# Antibody Fv swaps against glycine cleavage system protein H

The target was glycine cleavage system protein H from Enterobacterales: MKTKVMKFTPYFEWVNHYYQAQYRVGITEFAQQTLGEIVYLELPQPGSLVKKDEPCGFVESRKSVVDILAPLSGVIVAENRSLIMNPKQINQSPYEEGWLFTIETDDTQQWNSLLESEPHLENGRGIQND

The starting Fv, numbered sequentially along each chain (H: heavy, L: light; target residues unprefixed): VH: EVQLVESGGGLVKPGGSLRLSCAASGYSIDDYSTHWVRQAPGKGLEWIGYIDAEYDSDHYNEKFKTRFTISVDKAKNSAYLQMNSLRAEDTAVYYCTRLKGTRSGFDYWGQGTLVTVSS VL: DIQMTQSPSSLSASVGDRVTITCRASEDINTKLAWYQQKPGKVPKLLIYDASSLKTGVPSRFSGTGSGTDYTLTISSLQPEDVATYFCQQNLTPPPTFGQGTKLEIK

Predicted starting complex, target first:
């Protein structure tokens, strides 16, 4: 009962239930390892609307820029402001201090449709039987 | 009709334990988060914590986290507040209440049960 | 925790008066605010949720407004049955927290 439930997108994002109808979002250990050192990001602003599977922000490493896709449709409640001063938190602690933002939604169907386990990655290949 | 009924309050000595019950009727406890709130005599309201059977999640006010535990029995459509290591300052009326979705307010409250912690 | 500060702590008004009670949050709560009425010896009763939404069955003389950190409960024409203590409460960030209350009396 006390164990925090975590679900996933095919885009290497994690989602957990935080409080009431609020869900926290971040990128997985695989995603941060693949990107390397993160140096900049832009997160959706509190109060804005996001739509599932659409870009709502981005993460920039030394090598590339990758969109963050909203895992759920809803309203942004909070963003992790500490990442602005220290984006390396995403590399150091992707599942804890490296959380990105919180979405509020009462659409439990979208939550129920998220992947129950992290997409399986074998030797750095993609997901779902590459 | 939606109704919540608290029970199990009474007089207990400091250091003692007490279990409060919240019986829900007119709705399924699986569809709402169940919250406990207390009010010391002549004082304001203080949130204790909640349990949500749908998400298998709970959250506690840090003040109570080590002494108080909330649980749910879906078969009885009931929630419980286990209080341990009680202190005089825990004397209060204890309410259960509910919340669903994104709304900010608790729409139905039980009548409350009085807990008195005294030597 | 988000602190909720109500003003005034108490007030007296005459029947028919417009009464205004304010609530200030220590942080932006994005309209996740509720107002409650508690009459002596009774349980709290939800009046307004989400800052401005009136609960079904609550008289229309009650209204709520506000955004960000500043919120207001208004009683447009005070009635004798409105004697109570009024609480605001935020529910954006856990733990949900309540204002200290405003005791309303009739002159």

All structures and effects reported here came from computational prediction, and none was measured.

## Trial 1: S to R at position H:33, D to N at H:56

With these swaps, predicted binding went down sharply. In the template (the best design so far), H:S33 in CDR-H1 hydrogen-bonded to Q20, while H:D56 in CDR-H2 only grazed T3. The variant could not be placed reliably, perhaps because arginine crowded Q20.

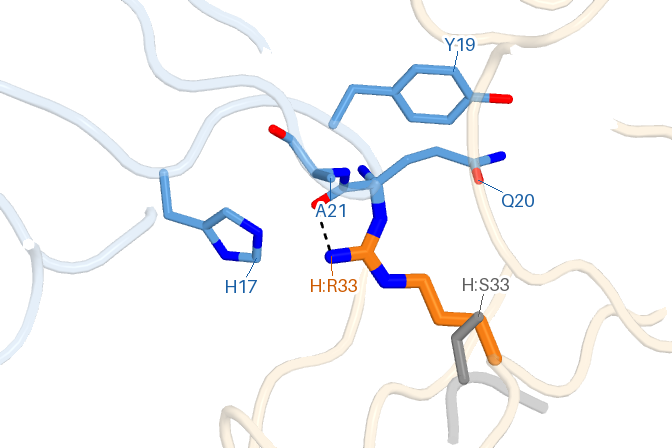
S to R at H:33 near H17, Y19, Q20 and A21, with the old side chain gray, the new one orange and target residues blue. Here and below, any dashes link polar atoms that lie close in one sampled model; the discussion ignores those that don't recur across predictions.

## Trial 2: D to T at position H:56, P to S at L:94

Relative to the template, predicted binding deteriorated. L:P94 in CDR-L3 had rested against Y18 and Y19, but serine kept only Y19. H:T56 brushed K4. The binder shifted, gaining CDR-H3 contacts but losing the hydrogen bonds from H:S33, H:H35 and H:Y50 to Q20.

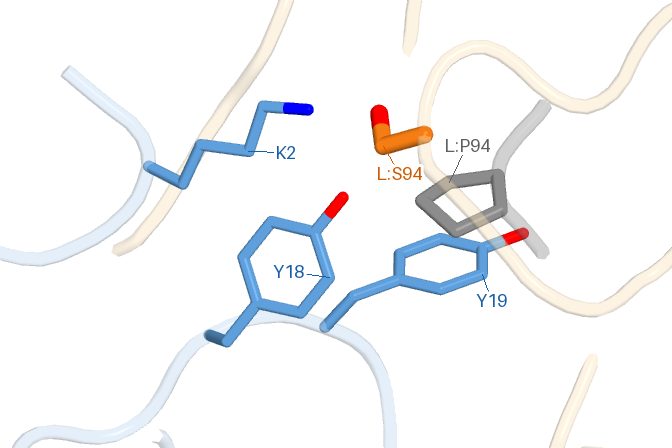
P to S at L:94, with K2, Y18 and Y19.

## Trial 3: S to Q at position H:33, E to L at H:54, G to M at H:101

These swaps were evaluated for binding, and the computed call was unfavorable. H:Q33 lay against Q20 without serine's hydrogen bond, and H:M101 in CDR-H3 pressed on Q20 and A21. H:L54 hardly reached T108. H:H35 also lost its bond to Q20, suggesting that the added bulk disturbed this polar site.

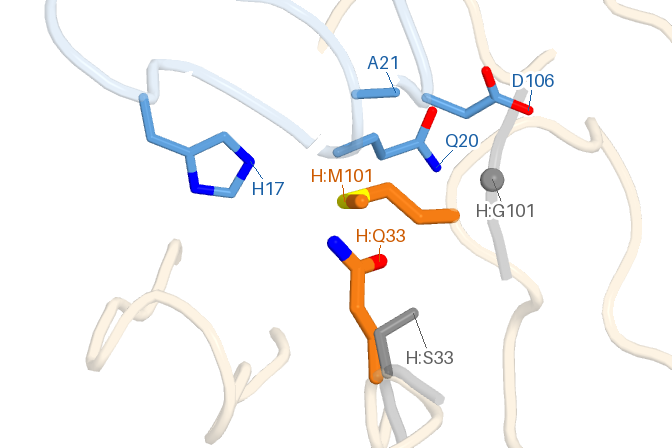
G to M at H:101 and S to Q at H:33, with H17, Q20, A21 and D106.

## Trial 4: S to Y at position H:33, Y to N at H:50

This pair probably left the binder holding the target less tightly, by prediction. H:Y33 hydrogen-bonded to the backbone of Q20 and A21. However, H:N50 in CDR-H2 gave up tyrosine's packing on Y19 and Q20 and its bond to the Q20 backbone. Losing that ring may have outweighed the gains.

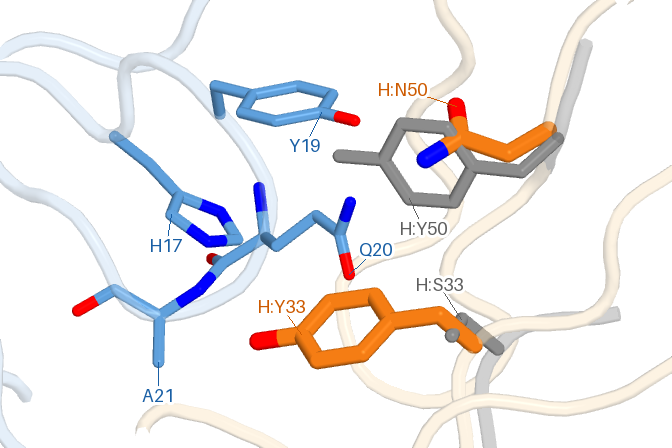
S to Y at H:33 and Y to N at H:50, with H17, Y19, Q20 and A21.

## Trial 5: Y to F at position H:55

Incorporating this CDR-H2 swap was predicted to boost affinity. Phenylalanine kept tyrosine's packing against H17, Y23 and the helix residue W111, dropping the hydrogen bond to Y23. H:H59 gained a bond to the Y18 backbone. This aromatic patch apparently preferred a plain ring to one with a hydroxyl, which is costly to strip of water. The variant became the template.

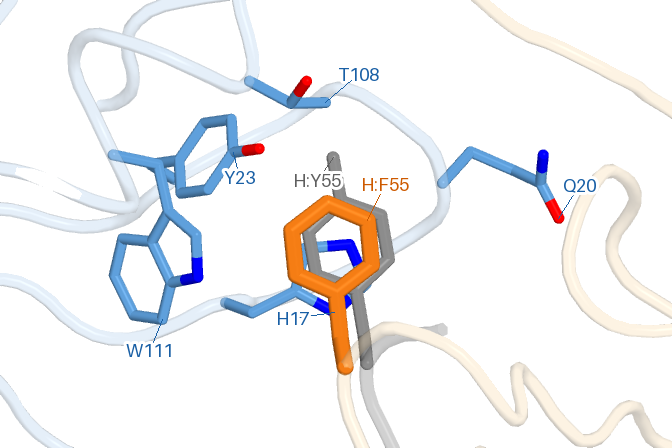
Y to F at H:55, with H17, Q20, Y23, T108 and W111.

## Trial 6: S to D at position H:28, P to D at L:94, P to I at L:96

This variant was expected to bind far less tightly than the template. Both CDR-L3 prolines had lain against Y19, whereas H:S28 had no lasting contact. No dependable complex emerged. Replacing two rigid rings, one with a charge, plausibly spoiled the seat for Y19.

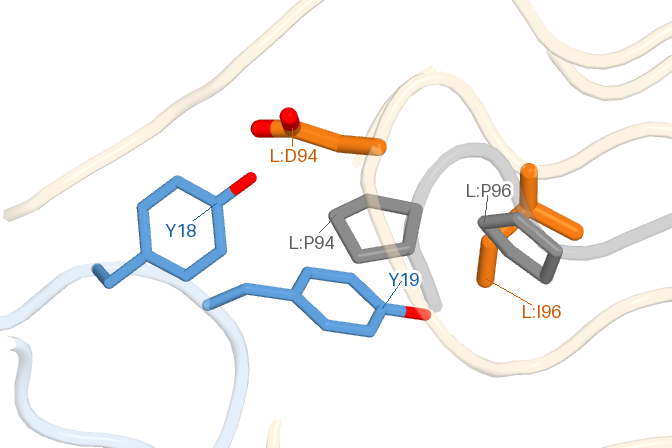
P to D at L:94 and P to I at L:96, with Y18 and Y19.

## Trial 7: S to D at position H:33, F to Y at H:55, P to A at L:94

With these three swaps, modelled binding fell steeply. The old residues had contacted Q20, the W111 patch and Y18/Y19 respectively, and the variant's placement was uncertain. The starting design had tolerated tyrosine at H:55, so the other two swaps were likelier causes.

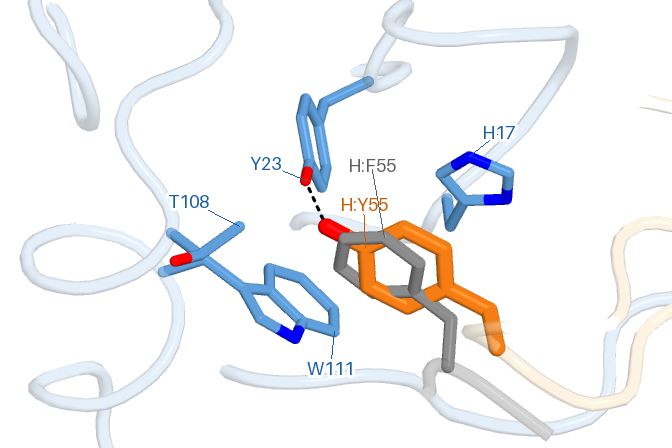
F to Y at H:55, with H17, Y23, T108 and W111.

## Trial 8: D to E at position H:58, L to S at H:99

Relative to the template, predicted binding stayed about the same. H:E58 in CDR-H2 lay against K2, as aspartate had. In CDR-H3, H:S99 replaced leucine's packing on Q20 with a hydrogen bond, a reasonable match for an amide. Framework residue H:W47 lost contact with Y19. The template was kept.

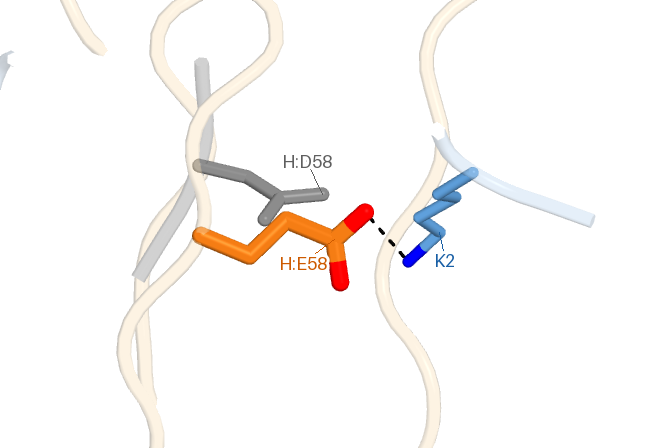
D to E at H:58, with K2.

## Trial 9: E to W at position H:54, S to Y at H:57, L to F at L:92

The computed call on this trio was strongly unfavorable. H:E54 had skimmed T108, H:S57 had hydrogen-bonded to H17, and L:L92 in CDR-L3 had contacted Q22 and V77. The model found no convincing arrangement, possibly because three new aromatic side chains needed too much room.

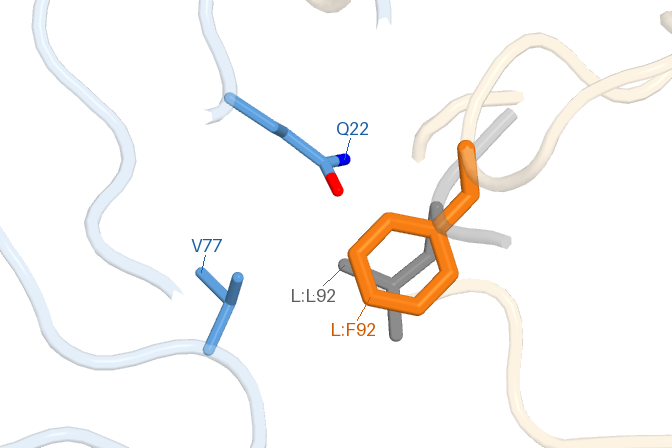
L to F at L:92, with Q22 and V77.

## Trial 10: L to T at position H:99, G to L at H:101

These CDR-H3 swaps left the binder with a weaker predicted hold. H:T99 scarcely met Q20, while H:L101 leaned on E104, a poor partner for a hydrocarbon side chain. H:T102 gained contacts, but the bonds from H:H35 to Q20 and from H:H59 to Y18 disappeared.

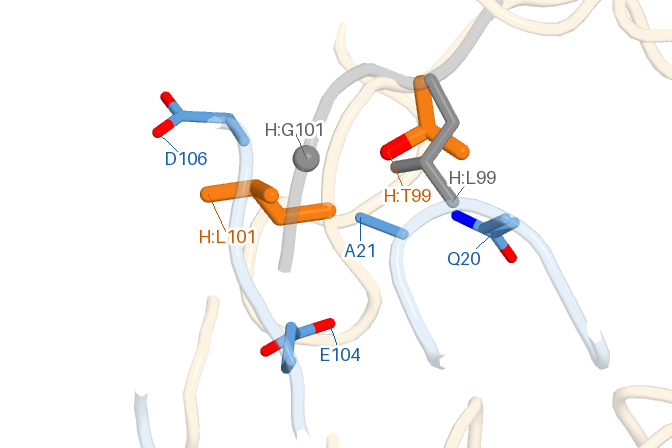
G to L at H:101 and L to T at H:99, with Q20, A21, E104 and D106, the old binder laid onto the new pose.

## Trial 11: D to Q at position H:52, D to E at H:58, L to M at L:92

Incorporating these swaps was predicted to reduce affinity. H:Q52 reached the Q20 backbone, where aspartate had only brushed H17, and H:E58 added a backbone bond with K2. But L:M92 lost leucine's packing on V77 and its backbone bond to Q22. The binder moved, and H:H35 and H:Y50 lost their bonds to Q20, so the local gains seemingly came at a wider cost.

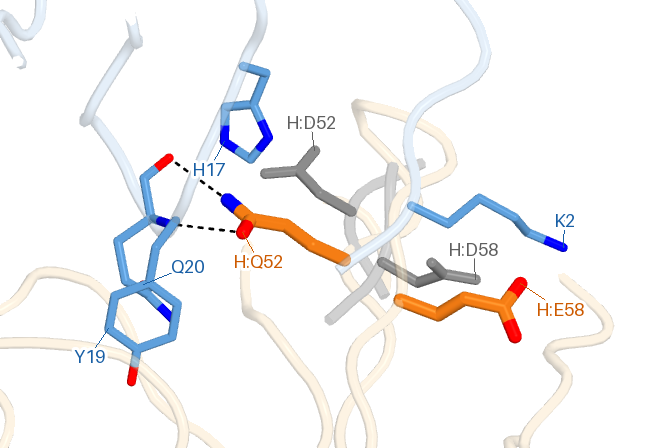
D to E at H:58 and D to Q at H:52, with K2, H17, Y19 and Q20.

## Trial 12: P to R at position L:94

The arginine variant was expected to bind less tightly than the template. It still lay against Y18 and Y19 and added a hydrogen bond to the Y18 backbone. Yet the pose changed, breaking the bonds from H:Y50 to Q20 and from H:S57 to H17. Since this swap came alone, it suggested that proline's compact, rigid ring helped set the binder's position.

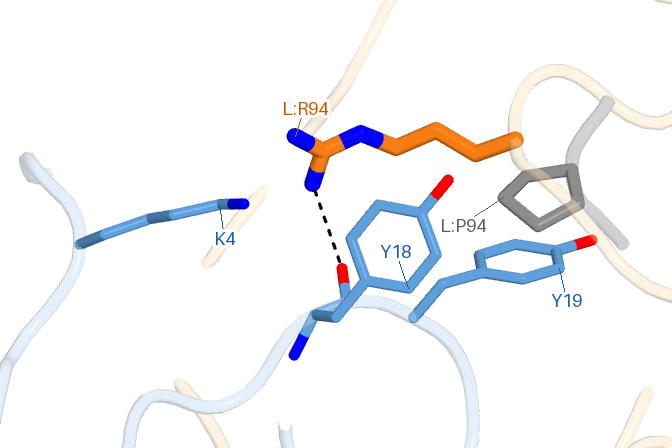
P to R at L:94, with K4, Y18 and Y19.

## Trial 13: S to P at position H:33, N to K at L:91

With this pair, predicted binding dropped greatly. H:S33 had hydrogen-bonded to Q20, and L:N91 in CDR-L3 had both bonded to and rested against Y19. No trustworthy pose was obtained. Proline cannot donate a hydrogen bond and lysine risks burying a charge, so either could have been responsible.

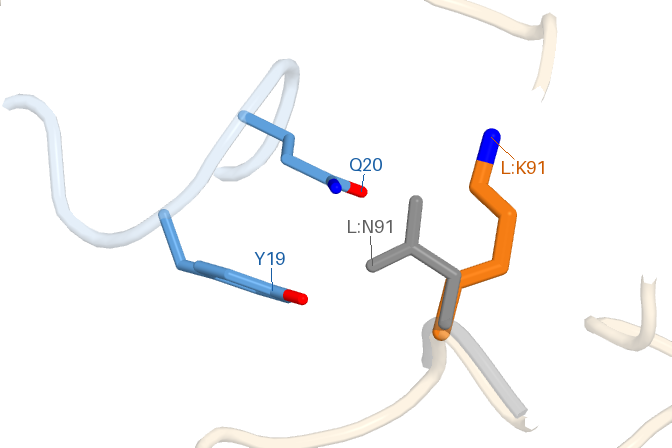
N to K at L:91, with Y19 and Q20.

## Trial 14: D to Y at position H:56, P to T at L:94

Against the template, modelled binding deteriorated markedly. H:Y56 lay against K2 and T3, making more contact than aspartate had, and L:T94 traded packing on Y18 for a hydrogen bond. The binder repositioned, and H:S33 and H:H35 let go of Q20. The shift echoed those in trials 2 and 12, which also removed this proline.

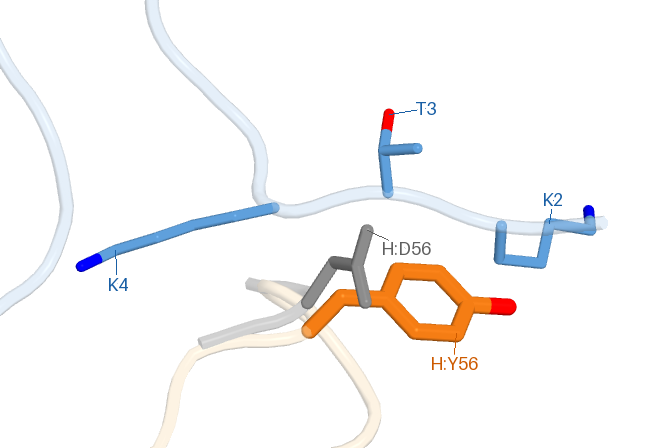
D to Y at H:56, with K2, T3 and K4, the old binder laid onto the new pose.

## Trial 15: F to W at position H:55, L to F at L:92

The predicted effect of these swaps was highly unfavorable. H:W55 kept H17 and W111 but exchanged Y23 for T108, while L:F92 retained leucine's contacts. Bonds from H:S33 and H:H35 to Q20 and from H:S57 to H17 vanished. Either larger side chain may have strained the fit, though the contacts did not fully explain so large a drop.

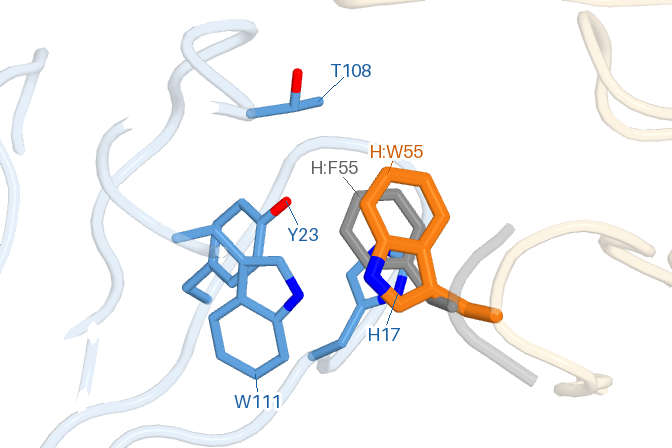
F to W at H:55, with H17, Y23, T108 and W111.

## Trial 16: S to T at position H:57, N to M at L:30

This pair left the binder with a tighter predicted hold. H:T57 kept serine's hydrogen bond to H17 and, a methyl group larger, also packed against it. L:M30 in CDR-L1 reached the hydrophobic V77, where asparagine had made no lasting contact. Both added packing, so neither could be credited alone. Both entered the template.

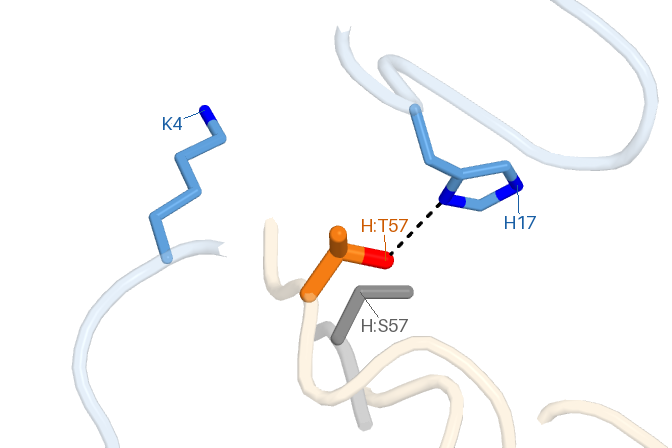
S to T at H:57, with K4 and H17.

## Trial 17: D to E at position H:58, L to S at H:99, K to Q at L:55

Incorporating these swaps was predicted to raise affinity. H:D58 had no stable contact in this template, but the longer glutamate formed a salt bridge and a backbone bond with K2. H:S99 hydrogen-bonded to Q20 in place of leucine's packing, while H:S33 and H:H35 released it. L:55 in CDR-L2 had no steady contact before or after. The heavy-chain pair had been neutral in trial 8, so the gain may have depended on the newer template or on L:Q55. All three were carried forward.

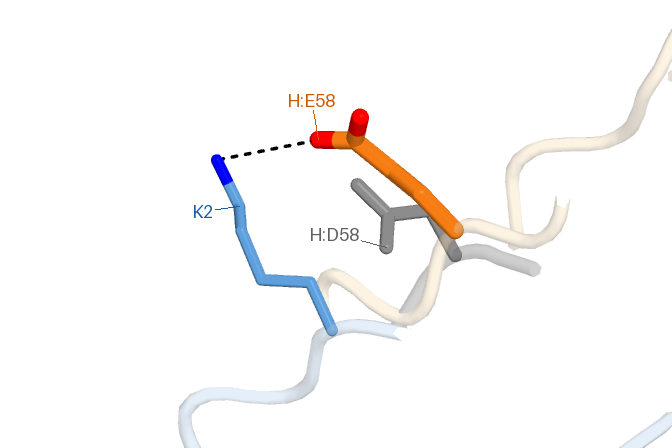
D to E at H:58, with K2.

## The resulting design

The best design, from trial 17, was modelled with confidence and predicted to bind far better than the start. It carried H:F55, H:T57, H:E58, H:S99, L:M30 and L:Q55.

Its sequence: VH: EVQLVESGGGLVKPGGSLRLSCAASGYSIDDYSTHWVRQAPGKGLEWIGYIDAEFDTEHYNEKFKTRFTISVDKAKNSAYLQMNSLRAEDTAVYYCTRSKGTRSGFDYWGQGTLVTVSS VL: DIQMTQSPSSLSASVGDRVTITCRASEDIMTKLAWYQQKPGKVPKLLIYDASSLQTGVPSRFSGTGSGTDYTLTISSLQPEDVATYFCQQNLTPPPTFGQGTKLEIK

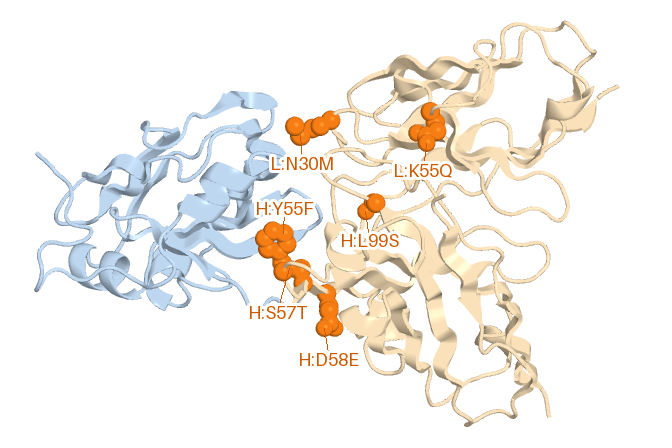
The whole final complex, target pale blue and binder pale orange, with side chains differing from the start as orange spheres.

## What the target wanted

The predictions favored rings around the strand residues Y18 and Y19, supplied by H:H35, H:Y50, H:H59, L:P94 and L:P96, with L:N91 adding a hydrogen bond. The loop residue Q20 suited polar partners, finally H:S99, L:N91, the H:Y50 hydroxyl and the CDR-H3 backbone, though the exact partners could change.

At H17, Y23 and W111, the predictions favored phenylalanine at H:55, with a small hydroxyl side chain at H:57 bonding to H17. Flexible hydrophobic side chains at L:30 and L:92 covered V77, and opposite charges paired H:E58 with K2 and L:K32 with E104.

The clearest thing to avoid was replacing L:P94, as every variant that did so had weaker predicted binding. Replacing H:S33 or L:L92, or enlarging H:G101, also fared poorly, though only in combination with other swaps. New contacts were no guarantee of better predicted binding, especially when the pose shifted.